The target is the small ribosomal subunit protein uS9 from Acidovorax ebreus. The site is a largely helical surface with adjoining loops, where hydrophobic side chains lie among polar and charged ones. The binder is a helical miniprotein of 80 residues. All structures and effects described here are predictions from a structural model, plausible but never checked by experiment.

Target sequence: MIGEWNNGTGRRKSSVARVFLKKGSGKITVNGKDIQQYFGRETSIMIAKQPLALTNHVETFDIQINVHGGGESGQAGAARHGITRALIDYDATLKPALSQAGFVTRDAREVERKKVGLHSARRAKQFSKR

Starting binder: SNERRRLIRFTLEDVYRRVVRRVRSAGESSIEMVEIFYKAFEKLYENYSSRPDPDPRAVEALRRARDFLRDRLERLRAAQ

This is the structural model for those sequences.
Amino acid sequence: MIGEWNNGTGRRKSSVARVFLKKGSGKITVNGKDIQQYFGRETSIMIAKQPLALTNHVETFDIQINVHGGGESGQAGAARHGITRALIDYDATLKPALSQAGFVTRDAREVERKKVGLHSARRAKQFSKR
Amino acid sequence: SNERRRLIRFTLEDVYRRVVRRVRSAGESSIEMVEIFYKAFEKLYENYSSRPDPDPRAVEALRRARDFLRDRLERLRAAQ
């Protein structure tokens, strides 16, 4: 077993992405398809790849992504989040830049809801130990 | 290579807007945030510009982002 694999799980809206990295040449597959074939919009592809571009690892890894749930924009955001977490698993020194870019947290609205306890009427009545 | 250049520009513009928004909305914590981003972009610039055939537009974009963050950091420290 080669110990070069790193992994991370990403989430956005109802989308979940499981991301696996290994050293390679920059090949990215999503659900078994090349990322260019899986996503129809170019911006979805670029969004998913933003953490790689920020850390100068666009061609460092071969990446396998398994996504499910949600639509294309949610899946692209989940992939971005999962790639970010997998990069940090690979090299924790990357976390400050990725965190400041906003790629470490799943969604600003999700973080804000947890922080202030406003999720739904039923959830809003539930006390948090924060 | 053209896709890589477009990706880098797309990412830098998006991150730059996010950093500017956060710096404008934050007090003293913005100095630490700007310093972290400055060091990240400095590393990106050095690593990318040292490649055998770097894209001049990406080098320029990285240099501008690094210099903006450095100048902003200096202004914030001077205002303290």
């Amino acid at each position: 077993m080669i110990g070069e694999w790193n992994n991370g799980t990403g989430r956005r809206k109802s989308s979940v992405a499981r991301v696996f990295l290994k050293k390679g040449s920059g090949k990215i597959t999503v659900n078994g398809k090349d990322i260019q074939q899986y996503f129809g919009r170019e911006t979805s592809i670029m969004i998913a790849k933003q953490p790689l571009a920020l850390t100068n690892h666009v061609e460092t890894f071969d990446i396998q992504i398994n996504v499910h749930g949600g639509g294309e924009s949610g899946q692209a955001g989940a992939a971005r989040h999962g790639i970010t977490r997998a990069l940090i698993d690979y090299d924790a020194t990357l976390k400050p830049a990725l965190s400041q870019a906003g790629f470490v947290t799943r969604d600003a609205r999700e973080v804000e809801r947890k922080k202030v306890g406003l999720h739904s009427a039923r959830r809003a009545k539930q006390f948090s130990k924060r | 290579s053209n896709e890589r250049r477009r990706l880098i520009r797309f990412t830098l513009e998006d991150v730059y807007r996010r950093v500017v928004r956060r710096v404008r909305s934050a007090g003293e914590s913005s100095i630490e945030m700007v310093e972290i981003f400055y060091k990240a972009f400095e590393k990106l610039y050095e690593n990318y510009s040292s490649r055998p055939d770097p894209d001049p537009r990406a080098v320029e974009a990285l240099r501008r982002a690094r210099d903006f963050l450095r100048d902003r950091l200096e202004r914030l420290r001077a205002a303290q």

At the outset, the binder's first helix makes most of the contacts. Its L7, F10 and T11 lie along the target helix that carries M46, Q50 and A53, while its V15 rests on target A101 and F103. Binder R6 forms a salt bridge with target E42, binder D14 hydrogen-bonds to target Q50, and binder R18 and R22 reach the target backbone at A101 and Q100. The second helix sets F37, A40 and L44 against target Q100, A97 and L54, respectively. Each variant is built on the best design so far, the incumbent, and compared with it.

## Variant 1: L7F and R51Q

If L7F and R51Q are introduced into the binder, binding is predicted to stay about the same. Binder L7 sits among target M46, K49, A53 and V58. The phenylalanine keeps M46 and K49 but trades the others for I45, while the glutamine in the binder's loop loses R51's hydrogen bond to target N56.

The whole binder shifts, bringing its I8 and L12 onto target V58 and A53 and breaking its R6 salt bridge. Gains and losses may simply cancel. The starting design remains the incumbent.

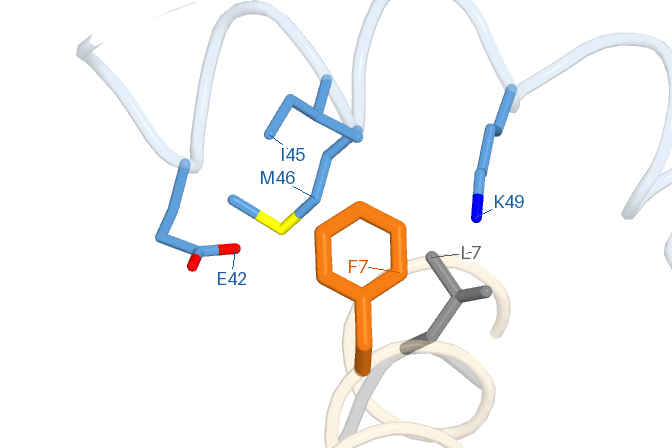
L7F near target E42, I45, M46 and K49, with the old binder overlaid on the new pose, the old side chain gray, the new one orange and target residues blue. Each close-up shows one of several predicted models, with close polar atoms joined by dashes; the discussion ignores those that don't recur across predictions.

## Variant 2: R18W and R22S

Applied to the incumbent, R18W and R22S strongly disfavor binding in the model. Both first-helix arginines donate hydrogen bonds to the target backbone, and R22 also lies against target Q100. Without them, the binder cannot be placed reliably. A rigid indole and a short serine may be unable to reach the same carbonyls, though this pair does not separate their effects. Neither is kept.

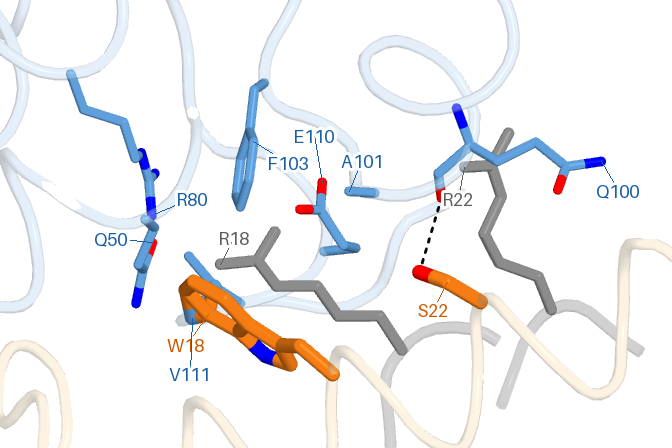
R18W and R22S, with target residues including R80, Q100, A101 and F103.

## Variant 3: F10W

The F10W variant is predicted to bind the target worse. Binder F10 lays its ring on target M46, I47 and Q50, whereas tryptophan gives no trustworthy arrangement of the complex. The patch seems to suit a phenyl ring better than the bulkier indole, and F10 stays.

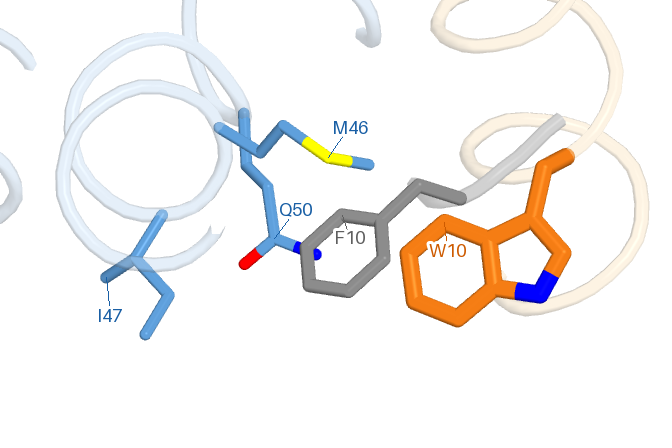
F10W beside target M46, I47 and Q50.

## Variant 4: R24E and I36R

Assessed against the target, the variant with R24E and I36R shows a gain in computed affinity. Binder position 24, in the first helix, has no persistent target contact as either residue. Position 36, in the second, only grazes target Q100 before and after. The contacts do not explain the gain, and neither mutation can be credited alone. Both pass into the new incumbent.

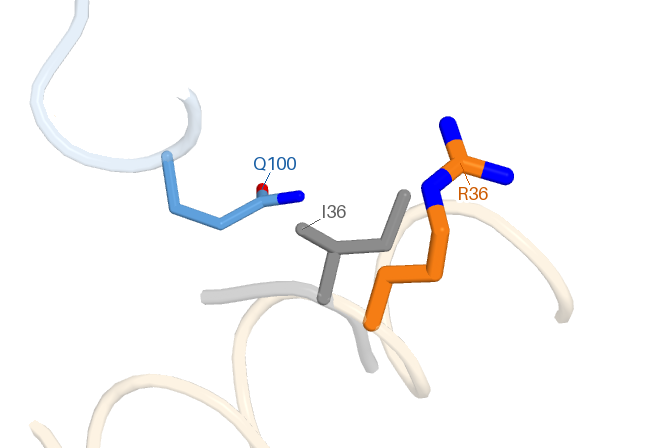
I36R near target Q100, with the old binder overlaid on the new pose.

## Variant 5: F10Y and F41Q

With F10Y and F41Q, the modelled complex seems far more loosely bound. In the incumbent, F10 covers target M46, I47 and Q50, and the second helix's F41 just brushes target Q100. The variant has no well-defined binding position. A hydroxyl may be unwelcome on that largely nonpolar patch, or losing F41 may disturb the binder's own packing. Both mutations are dropped.

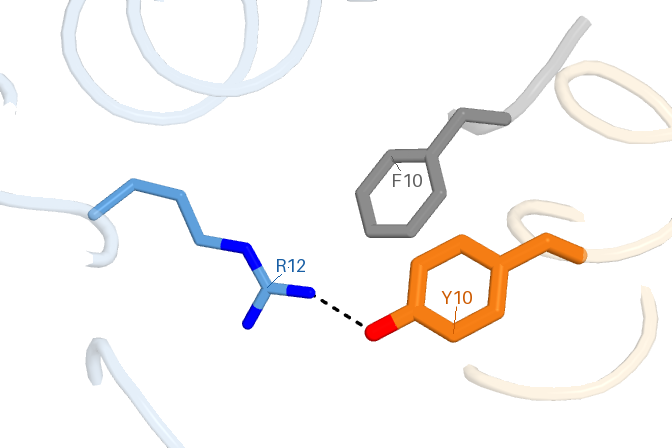
F10Y with target R12, the old binder superposed on the new pose.

## Variant 6: S25D

If S25D is introduced, binding is expected to change little. Binder S25, in the first helix, makes no lasting contact, and the aspartate only skims target R109. Elsewhere, binder R6 exchanges its salt bridge for contact with target M46, binder F10 picks up target V116 and G117, and binder R51 stops resting on target N56. These changes bring no apparent net benefit, so the incumbent stands.

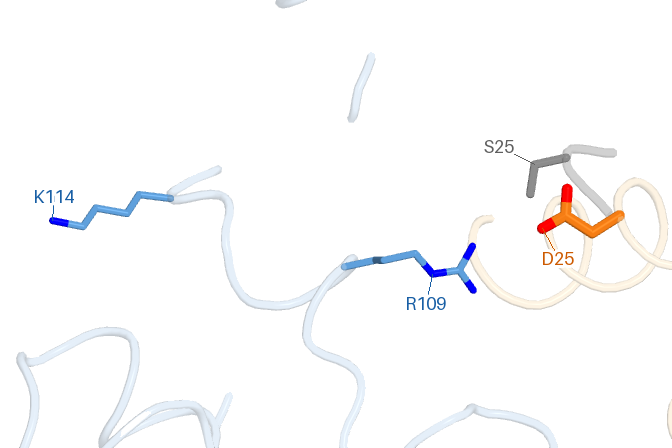
S25D with target R109 and K114.

## Variant 7: R18W

Applied alone to the incumbent, R18W is predicted to disfavor binding severely. Binder R18 lies close to target R80, so removing its positive charge could in principle relieve repulsion. Yet the tryptophan again leaves the binder without a reliable placement, this time with R22 intact. The position may need a flexible polar side chain, or may simply lack room for an indole. R18 is retained.

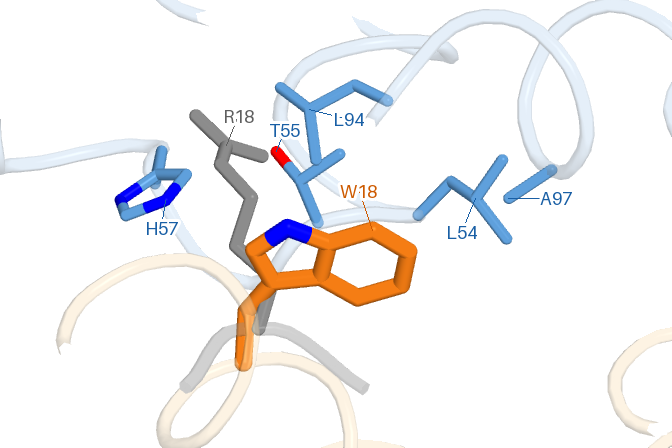
R18W with target L54, T55, H57, L94 and A97, the old binder overlaid on the new pose.

## Variant 8: F10N

The F10N variant binds much worse, according to the model. A small polar amide replaces the ring that covers target M46, I47 and Q50, and no convincing complex emerges. Taken with the tryptophan and tyrosine variants, this suggests that both size and nonpolar character matter at binder position 10. The phenylalanine is kept.

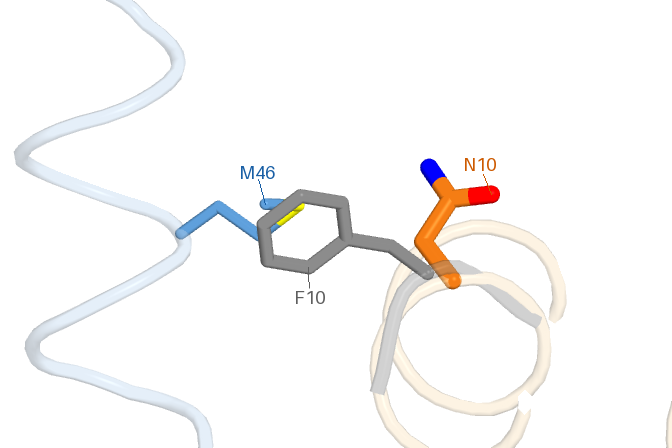
F10N with target M46, the old binder superposed on the new pose.

## Variant 9: S25W and R36M

The variant carrying S25W and R36M shows a loss in predicted affinity. Binder position 25 still does not engage the target, while position 36 goes from grazing target Q100 to resting on P96. Binder R4 gains a salt bridge to target E59, and binder R18 and V19 settle against target A101 and Q100, although binder R51 loses its packing on target N56. The contacts offer no clear reason for the loss. Neither mutation is carried forward.

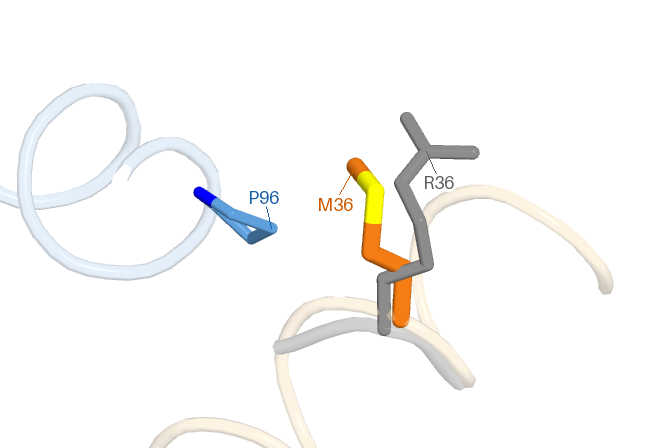
R36M beside target P96, with the old binder overlaid on the new pose.

## Variant 10: V15M

With V15M, the predicted complex seems more loosely bound. Binder V15 fits against target A101 and F103. The longer methionine keeps A101 and reaches L54, but leaves F103. Elsewhere, binder R4 pairs with target E59, and binder R21 meets target E112 while approaching the like-charged R113. A compact side chain probably fits this hydrophobic spot better, and valine stays.

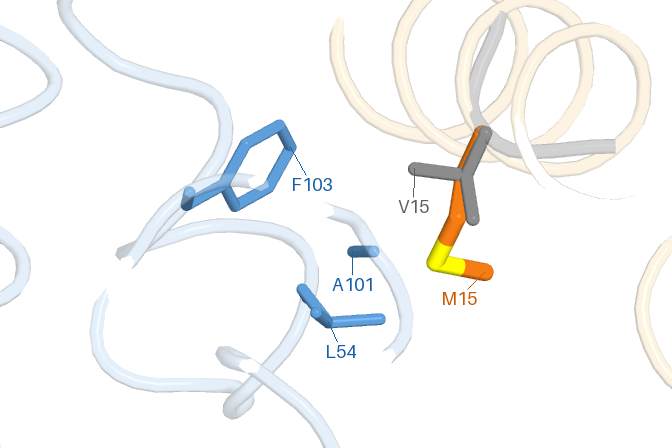
V15M among target L54, A101 and F103.

## Variant 11: A40F

If A40F is introduced, predicted binding improves greatly. In the incumbent's second helix, A40 offers only a methyl group to target Q100. The phenylalanine spans target A97, Q100 and A101. Alanines a turn apart leave a shallow nonpolar surface on a helix, and the ring plausibly fills the space above it. As the only mutation, A40F earns the credit, and this variant becomes the incumbent.

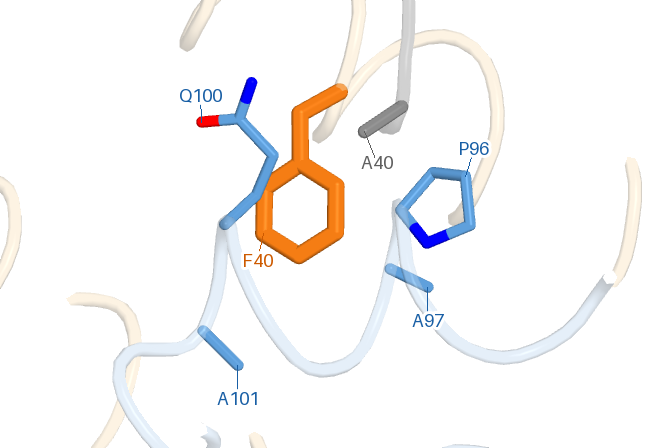
A40F with target P96, A97, Q100 and A101.

## Variant 12: R36V

Applied to the incumbent, R36V is neutral for computed binding. Valine, like arginine, makes only glancing contact with target Q100. Binder R6 adds contact with target M46, and binder R22 a hydrogen bond to the target backbone at Q100, without evident benefit. The arginine at position 36 thus seems dispensable, at least with F40 present, but the incumbent is unchanged and keeps it.

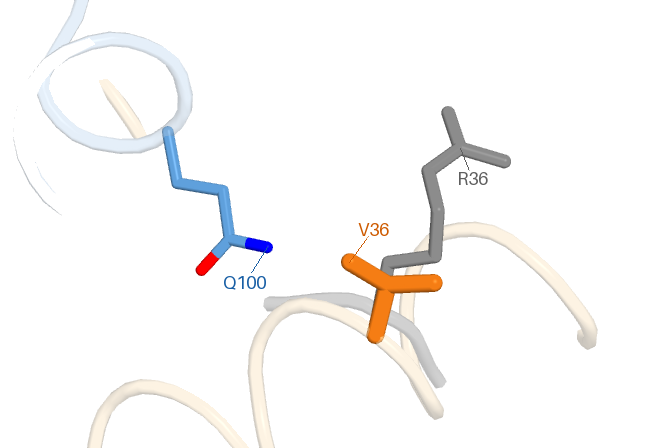
R36V near target Q100.

## Variant 13: P56L

The P56L variant is expected to bind about equally well. The position lies in the binder's third helix and holds no stable contact with the target as either residue, which probably explains the indifference. Binder R18 gains contact with target G102, and binder R22 comes against the like-charged target K115. The mutation is not adopted.

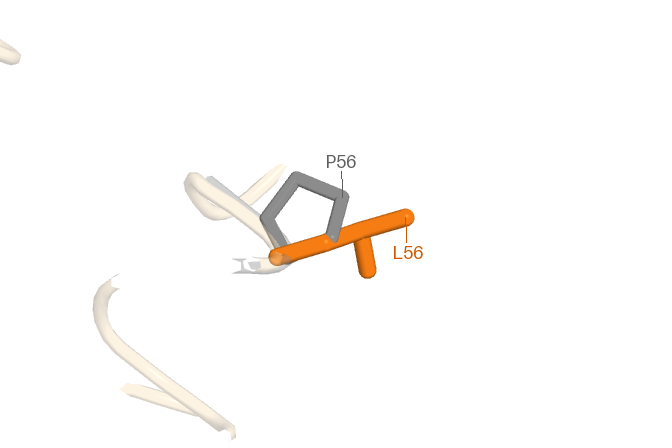
P56L, with the old binder overlaid on the new pose and no target residue near enough to draw.

## Variant 14: F40I and K43S

Set against the target, the variant with F40I and K43S shows a large loss in modelled affinity. Binder F40 covers target A97, Q100 and A101, whereas isoleucine meets P96, A97 and Q100 and misses A101. Binder position 43, also in the second helix, makes no regular contact either way, and new contacts from binder R4, T11 and R21 do not compensate. Losing the broad, flat ring is the likelier cause, though K43S may contribute. Both are discarded.

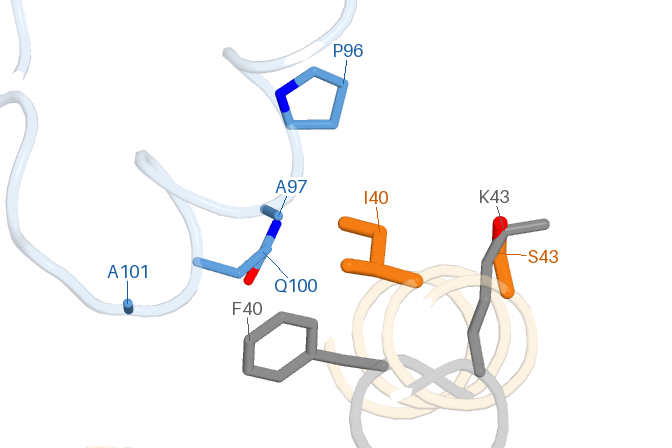
F40I and K43S with target P96, A97, Q100 and A101.

## Variant 15: T11V and Y16I

With T11V and Y16I, the computed complex looks much more loosely bound. Binder T11 touches target Q50 and A53. Valine, similar in size but lacking the hydroxyl, touches Q50 and F103 instead. Among other changes, binder V15 loses target F103 and binder R18 moves onto it.

Position 16, on the same binder helix, has no sustained target contact before or after. Either the rearrangement around target F103 or a structural role for binder Y16 could account for the loss. The incumbent stands.

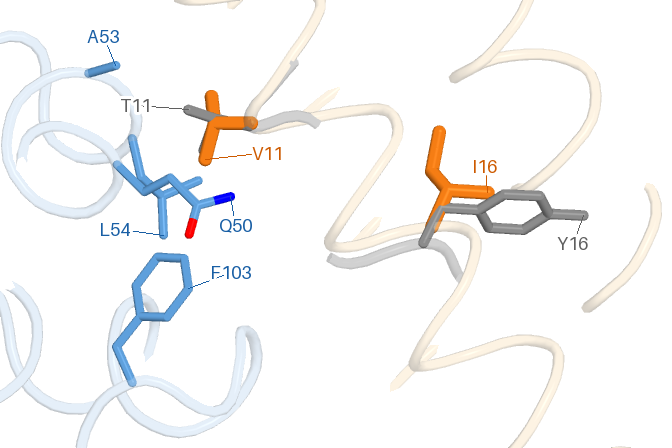
T11V and Y16I with target Q50, A53, L54 and F103.

## Variant 16: L7M

If L7M is introduced, binding is predicted to weaken. The binder's leucine contacts target M46, K49, A53 and V58, while methionine holds only K49 and V58. Binder F37 also leaves target Q100. New salt bridges from binder R18 and R21 to target E110, and from R21 to target E112, do not make up the difference. Branched leucine seems to fill this spot better than a slender chain, and it is retained.

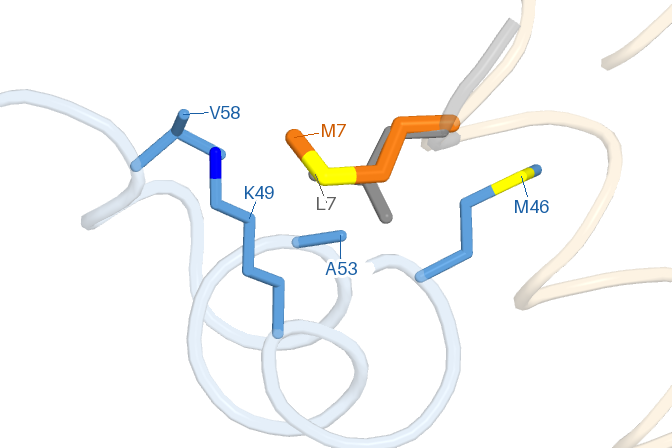
L7M among target M46, K49, A53 and V58.

## Variant 17: L44Q and A61M

Applied to the incumbent, L44Q and A61M favor binding in the prediction. The second helix's L44 rests on target L54, whereas glutamine only brushes L54 and A97. Binder position 61, in the third helix, does not engage the target as alanine or methionine. The contacts leave the gain unexplained, and it cannot be assigned to either mutation. Both are carried forward.

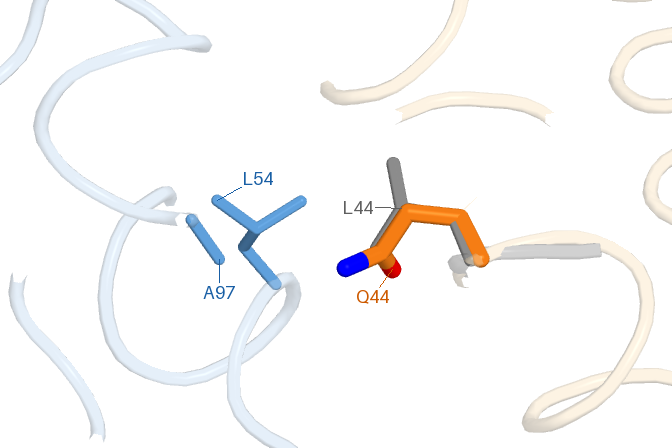
L44Q near target L54 and A97, with the old binder superposed on the new pose.

## The resulting design

The best design overall is variant 17, which carries R24E, I36R, A40F, L44Q and A61M. It is predicted to bind far better than the starting design, and its interface is modelled with confidence.

Final binder: SNERRRLIRFTLEDVYRRVVRRVESAGESSIEMVERFYKFFEKQYENYSSRPDPDPRAVEMLRRARDFLRDRLERLRAAQ

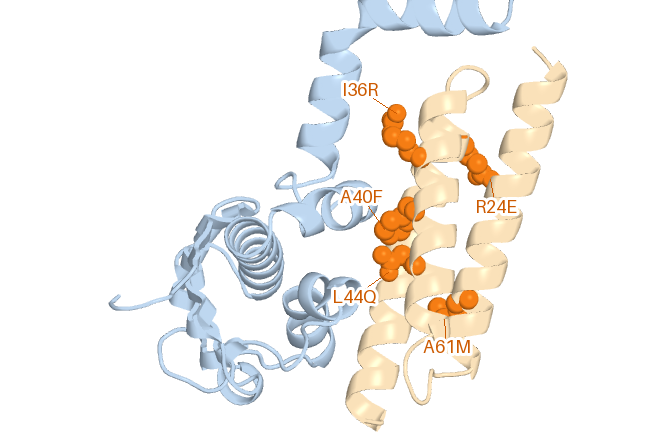
The whole final complex, with the target pale blue, the binder pale orange and side chains that differ from the start as orange spheres.

## What this target wants

The predictions favor a closely fitted, mostly hydrophobic face on the binder's first helix. That means leucine at 7 against target M46, K49, A53 and V58, phenylalanine at 10 over target M46, I47 and Q50, and compact valine at 15 on target A101 and F103. On the second helix they favor a phenyl ring at 40, the only gain traced to a single mutation. In the final complex it covers target L54, A97, Q100 and A101, with binder F37 alongside on Q100.

Polar contacts surround this core. Binder R4 and R6 pair with target E59 and E42, binder T11 rests on target Q50, and binder D14 engages target Q50 and R80. Binder R18 hydrogen-bonds to the target backbone at A101, and binder R51 to target N56. Most of these are not tested individually.

The models argue against tryptophan at binder position 18, tryptophan or asparagine at 10, and methionine at 7 or 15. F10Y, F40I and T11V are also suspect, though each appears only alongside another mutation. Binder positions 25, 36 and 56 each tolerate a substitution, yet the two favorable pairs show that residues with little target contact can still matter. Overall, the predictions favor preserving the fit of the central side chains over collecting extra salt bridges at the rim.